Designing a minibinder against a YceI family protein

The binder covers a patch of helix, strand and loop on a YceI family protein from Flavobacteriaceae, where aromatic and aliphatic side chains lie beside charged ones. All structures here are computed, as is every verdict on whether a mutation strengthens, weakens or preserves binding.

Target: MKLKLIIVFCLSVFSVSSQELTQNSASVDFKIKNMGFNVDGFFSDVKIATNFKSNDLENSYIKGVINVTSIDTDIKKRDKHLLTADYFEAETFPFIKLSSKKIERKASNKYLLTASLTIKKTTKTIVIPLEIIESANSIAIKSSFSINRLDYEVGTSSWVLSDIVKIQINYTGNK

Starting binder: DDLAEKFIERVRANMEYLRKNRDKLSAKQFEEAIYSVEFAMKPFRKNPEAVALADELIDLLEEYLEEARQ

Computed backbone of the complex, before any changes:
Amino acid sequence: MKLKLIIVFCLSVFSVSSQELTQNSASVDFKIKNMGFNVDGFFSDVKIATNFKSNDLENSYIKGVINVTSIDTDIKKRDKHLLTADYFEAETFPFIKLSSKKIERKASNKYLLTASLTIKKTTKTIVIPLEIIESANSIAIKSSFSINRLDYEVGTSSWVLSDIVKIQINYTGNK
Amino acid sequence: DDLAEKFIERVRANMEYLRKNRDKLSAKQFEEAIYSVEFAMKPFRKNPEAVALADELIDLLEEYLEEARQ
């Protein structure tokens, strides 16, 4: 009896995952002020898994994984510095993770994502806007939002480096 | 150009802030500020005034960092 119930549950989970889109592209770009000047950066290794359907939000999910060592700020010495224990501590925490909790429609093509964001040892629930354009064969997702790096112990308080990091996410996936 | 002049202004403002507020700042903050200045000056490394002033700020930060470690 117990084994049969476990097998049925596992098959149901696999059936849901078979609706997952194939990632075509994913990007995470960020901007932070250093001495009042914008520093632009990105992560080049981004994986986003989603089964999004606008007519079935209750069963829709979005999950993201970033390899922290893929950071690129155009200055190699800065990229190495950001991987140290004072910042991302990449040897211990190699991945930034996001996992959806709830997706709510707010308007045509506009949604609100409630998600867990994990950076280093810290997990926090965040609420971010999504613009999602669903077509017959593809889905495009965009999001712009800000975080405070100190909430995740990424660096220390500074009078020259801003606490606020502006983030842009872009995704395209094929059905 | 306008960006180099803005950088020079920022460096002067940071030196003023540092001198007025050194007692509120930690050794860690001095150390991280040195990195921040070094990275911020890279686009201006061919401007002699910008480099000289940024180096002056770094020297002041190193002095305060050394004092904080003693």

Each variant is compared with the parent, the best design so far. Residues belong to the binder unless marked as the target's.

S36, in helix 2, touches target V160 and hydrogen-bonds through its backbone to target N34. Does S36N help or harm binding?

Prediction: It helps, and is carried forward. Asparagine keeps the backbone bond and rests against target N34, so a larger neutral side chain may fit better here.

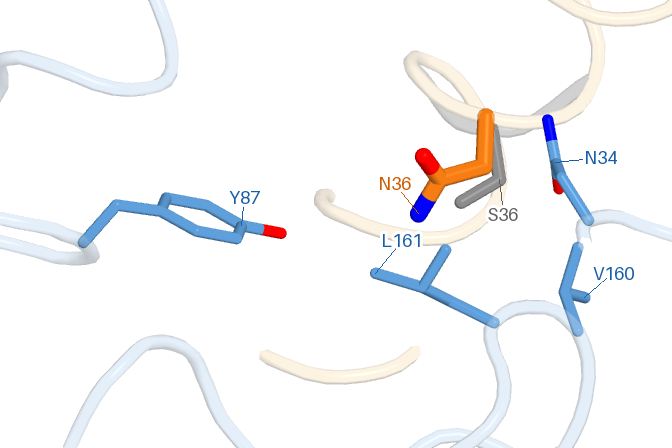
S36N near target N34 and V160, with the old side chain gray, the new one orange and target residues blue. These views use one predicted model apiece and draw its polar contacts as dashes; the discussion ignores those that don't recur across predictions.

N14, in helix 1, only grazes target M35, W159 and V160 in this parent. Would N14D give a stronger or weaker binder?

Prediction: Stronger, and the mutation stays. Aspartate hydrogen-bonds to target W159, while R10 gains contact with target M35 and a bond to the target W159 backbone. The benefit may come from this rearrangement as a whole.

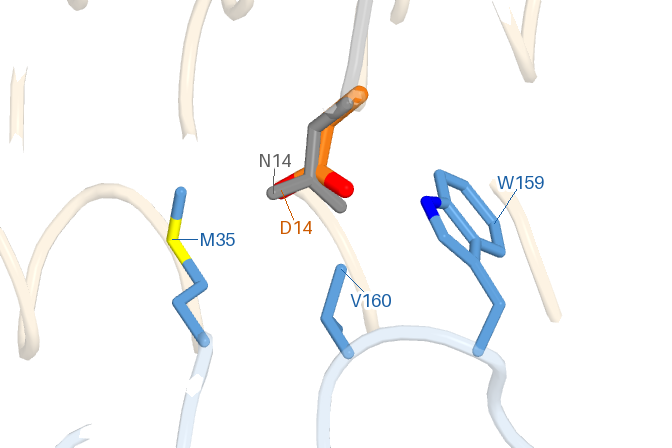
N14D with target M35, W159 and V160.

V11, in helix 1, brushes target M35, while N36 meets target N34 and V160. Assume V11R+N36D is introduced. Does binding drop?

Prediction: Yes, sharply. R11 bonds to the target M35 backbone and D36 keeps asparagine's contacts, but F7 and R10 lose target M35, and R10 its bond to target W159. Arginine may displace its neighbours, though either mutation could be responsible.

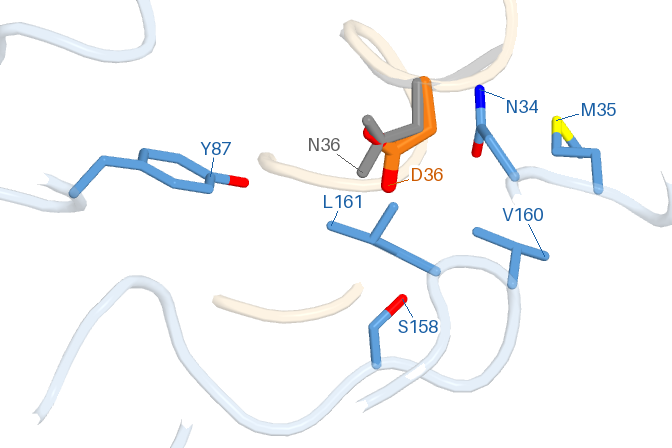
N36D with target N34 and V160.

In helix 1, L3 skims target F37, while R10 lies against target M35 and bonds to the target W159 backbone. Is L3F+R10W likely to reinforce the interaction?

Prediction: No, it is likely to undermine it badly. F3 reaches target F37 and W10 covers target M35 and G36, but positions 10 and 14 both lose their bonds to target W159. The added aromatic contact apparently cannot compensate.

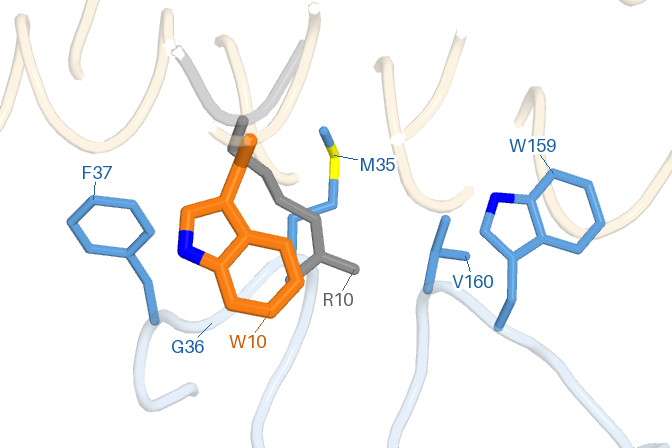
R10W with target M35, G36 and W159.

L25, in a loop, rests on target W159. True or false: L25S weakens the binder.

Prediction: True. Serine hardly reaches the tryptophan, and D14 loses its bond to it, although Q29 gains one to target S157. The ring probably needs leucine's nonpolar cover.

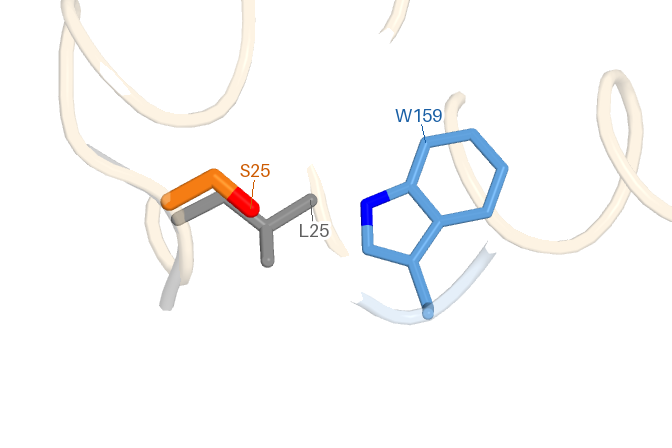
L25S with target W159.

K6, in helix 1, scarcely meets target F37. E32, in helix 2, hydrogen-bonds to target H81 and Y87 but lies near the like-charged target D86. Does K6R+E32D help or harm?

Prediction: It helps, and both mutations join the parent. R6 lies against target F37. D32 bonds to target Y87 alone, touches target T156 and escapes target D86, though E31 now sits near that acid. Q29 gains a bond to target S157, and D14 trades its bond to target W159 for packing. Better packing or eased repulsion could explain the gain, so neither mutation earns sole credit.

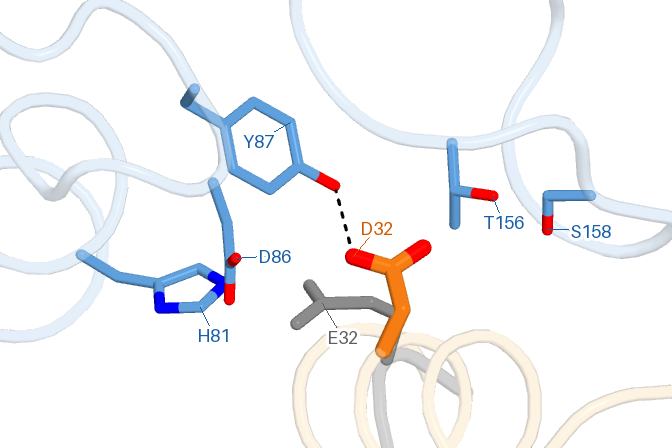
E32D with target H81, D86, Y87 and T156.

F7, in helix 1, sits against target M35 and F37. Would F7K make a stronger or weaker binder?

Prediction: Much weaker, and no reliable bound arrangement emerges. Replacing an aromatic ring with a charged chain probably spoils a key hydrophobic contact.

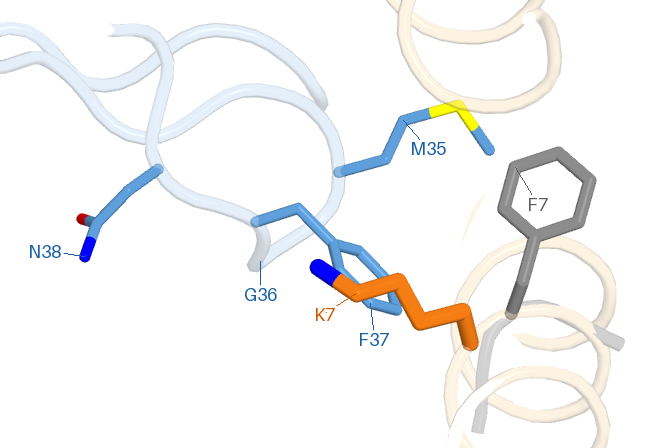
F7K, overlaid on the parent's pose, with target M35 and F37.

N36 now touches target L161 and retains its backbone bond to target N34. Assume N36D is introduced alone. Does binding fall?

Prediction: Yes. Aspartate keeps the backbone bond but shifts to target V160. D32 swaps its bond to target Y87 for one to target T156 and nears target D86. Since the shape hardly changes, negative charge in these partly nonpolar surroundings is the likely cost.

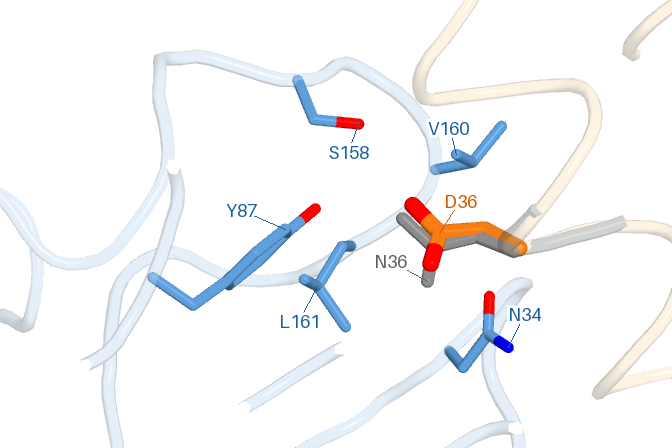
N36D with target N34, V160 and L161.

R6 contacts target F37, and A40, in helix 2, nestles against target M35. Is R6Q+A40L likely to reinforce the interaction?

Prediction: No, it is likely to weaken it greatly. Q6 still meets target F37, and L40 touches target N34, M35 and F37. However, D14 loses target W159, and E38 its salt bridge to target K77. Leucine may wedge the surfaces apart, though its effect is not isolated.

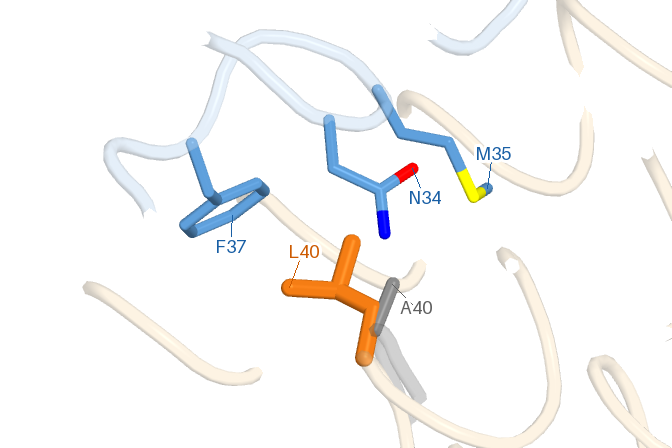
A40L with target N34, M35 and F37.

Q29, in helix 2, hydrogen-bonds to both the backbone and side chain of target S157. True or false: Q29Y weakens binding.

Prediction: True, by a wide margin. Tyrosine lies against target S158 and W159 and bonds to the latter's backbone, but both serine bonds vanish and D32 loses target T156. Glutamine's slim amide seems better matched to this loop.

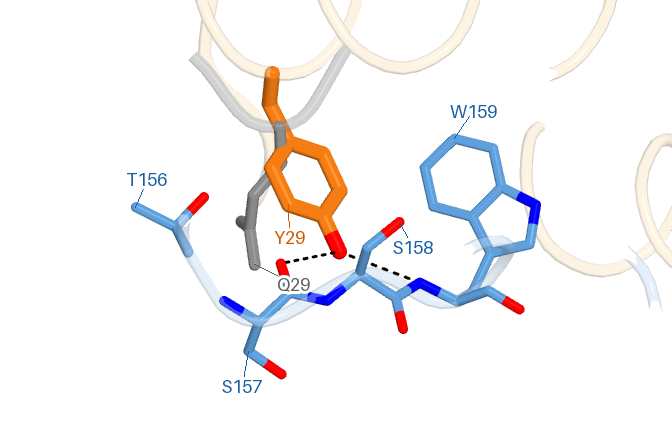
Q29Y with target S157, S158 and W159.

Q29 holds target S157, while E38, also in helix 2, forms a salt bridge with target K77. Does Q29L+E38R help or harm?

Prediction: It harms. Leucine touches target W159 but cannot replace the hydrogen bonds, and R38 finds no lasting partner. Either loss could account for the decline.

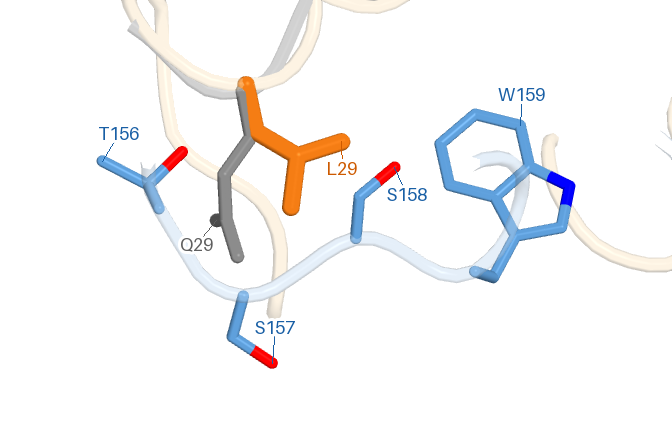
Q29L with target S157 and W159.

Again E38 starts paired with target K77. Would E38R alone give a stronger or weaker binder?

Prediction: Neither, and the parent stays. Arginine makes no stable contact, so the salt bridge appears dispensable. That points to Q29L as the main cost in the previous variant.

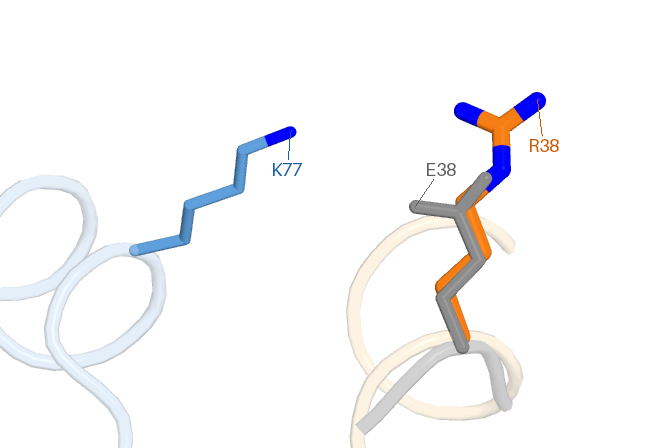
E38R with target K77.

Y35, in helix 2, leans on target H81. Assume Y35F is introduced. Does binding drop?

Prediction: No, it stays about level, and the parent is retained. Phenylalanine keeps the histidine contact, suggesting the hydroxyl adds little.

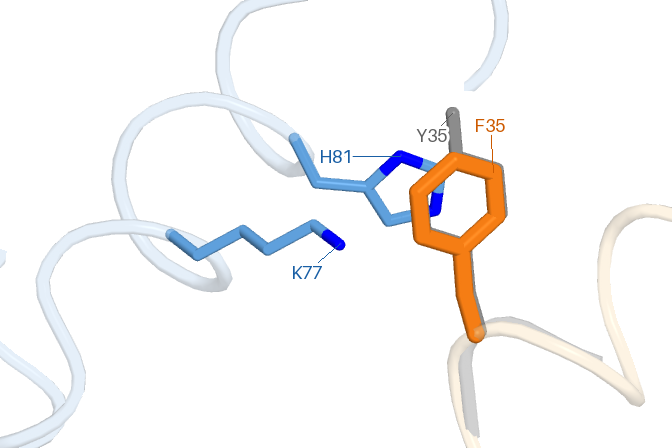
Y35F with target K77 and H81.

R10 bridges target M35 and W159, while F39, in helix 2, sits among target I75, K77, R78 and H81. Is R10D+F39W likely to reinforce the interaction?

Prediction: No, it is likely to undermine it severely, and the model finds no convincing complex. Aspartate lacks arginine's reach and reverses its charge, while tryptophan may overfill phenylalanine's site. Either could be enough.

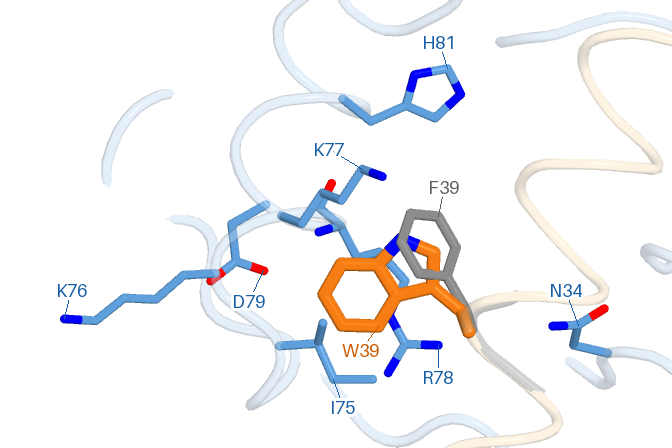
F39W, overlaid on the parent's pose, with target I75, K77, R78 and H81.

A40 presents just a methyl group to target M35. True or false: A40E weakens the binder.

Prediction: True, and drastically, with no dependable placement on the target. Glutamate probably forces bulk and charge into a tight nonpolar spot. Both variants that enlarge position 40 fare badly.

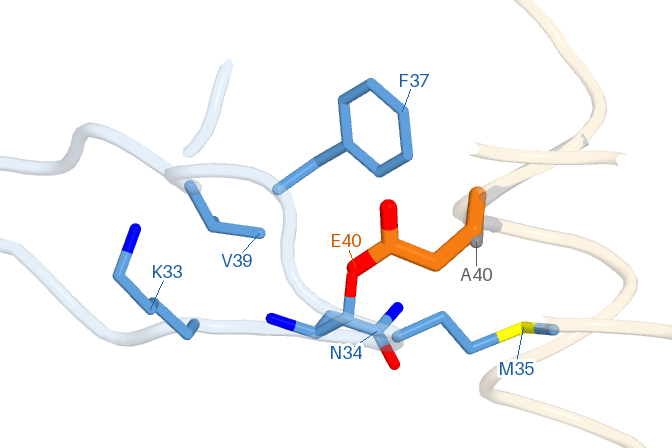
A40E, overlaid on the parent's pose, with target N34, M35 and F37.

D14 rests against target W159. Does D14E help or harm?

Prediction: It harms. Glutamate bonds to target W159 and touches target V160, but R10's bond moves from the target W159 backbone to that of target M35, and Q29 loses one bond to target S157. The extra length may unsettle this arrangement, so a bond from position 14 is not enough in itself.

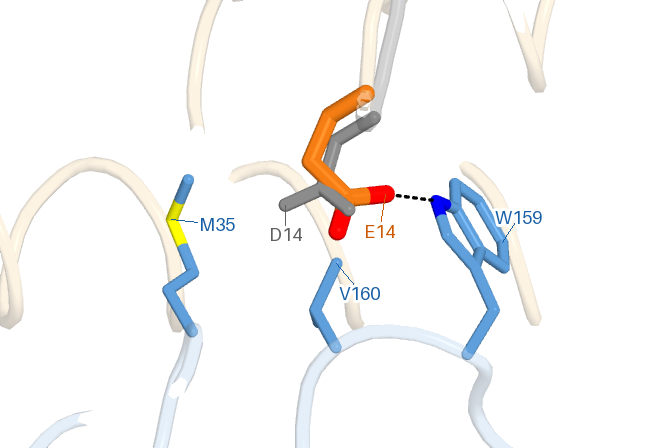
D14E with target M35, W159 and V160.

N36 touches target L161 and bonds through its backbone to target N34. Would N36L give a stronger or weaker binder?

Prediction: Neither, so asparagine stays. Leucine keeps the backbone bond and contacts target N34, V160 and L161, while Q29 loses one bond to target S157 and F39 loses target I75. Gains and losses may cancel, and the amide appears inessential.

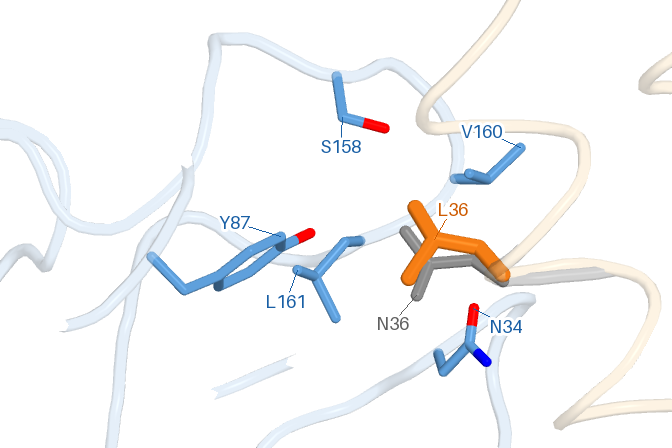
N36L with target N34, V160 and L161.

The best design is K6R+N14D+E32D+S36N, predicted to bind far better than the starting binder, with a confidently modelled interface.

Final binder: DDLAERFIERVRADMEYLRKNRDKLSAKQFEDAIYNVEFAMKPFRKNPEAVALADELIDLLEEYLEEARQ

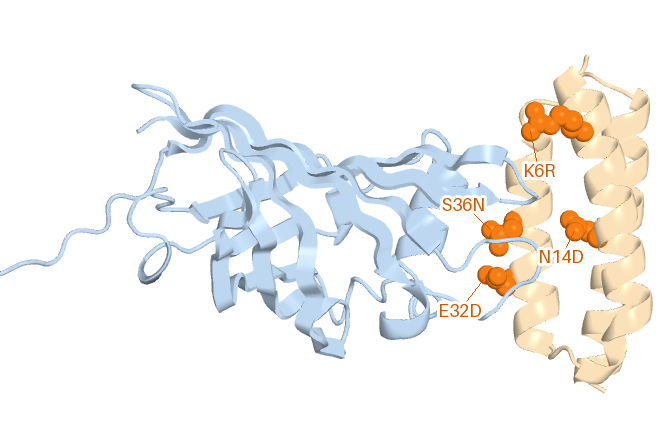
The final complex, with the target pale blue, the binder pale orange and side chains that differ from the start as orange spheres.

The predictions favor covering two hydrophobic sites. Target M35 and F37 suit an aromatic F7 and a small A40, flanked by R6 and R10. Target W159 suits a nonpolar L25, alongside the untested Y17, L18, A33 and L61, with aspartate at 14 preferred to asparagine or glutamate.

Around these sites, the predictions favor glutamine at 29 for target S157, a neutral asparagine or leucine at 36, and aspartate at 32 by target Y87, though D32 is tested only together with R6. F39 fills the site by target I75, R78 and H81. Position 35 accepts tyrosine or phenylalanine, and 38 tolerates charge reversal.

They disfavor charge at 7, negative charge at 36, bulk or charge at 40, serine at 25, and replacing Q29 with a hydrophobic or aromatic residue. Both variants that replace R10 also fare badly, although each carries a second mutation.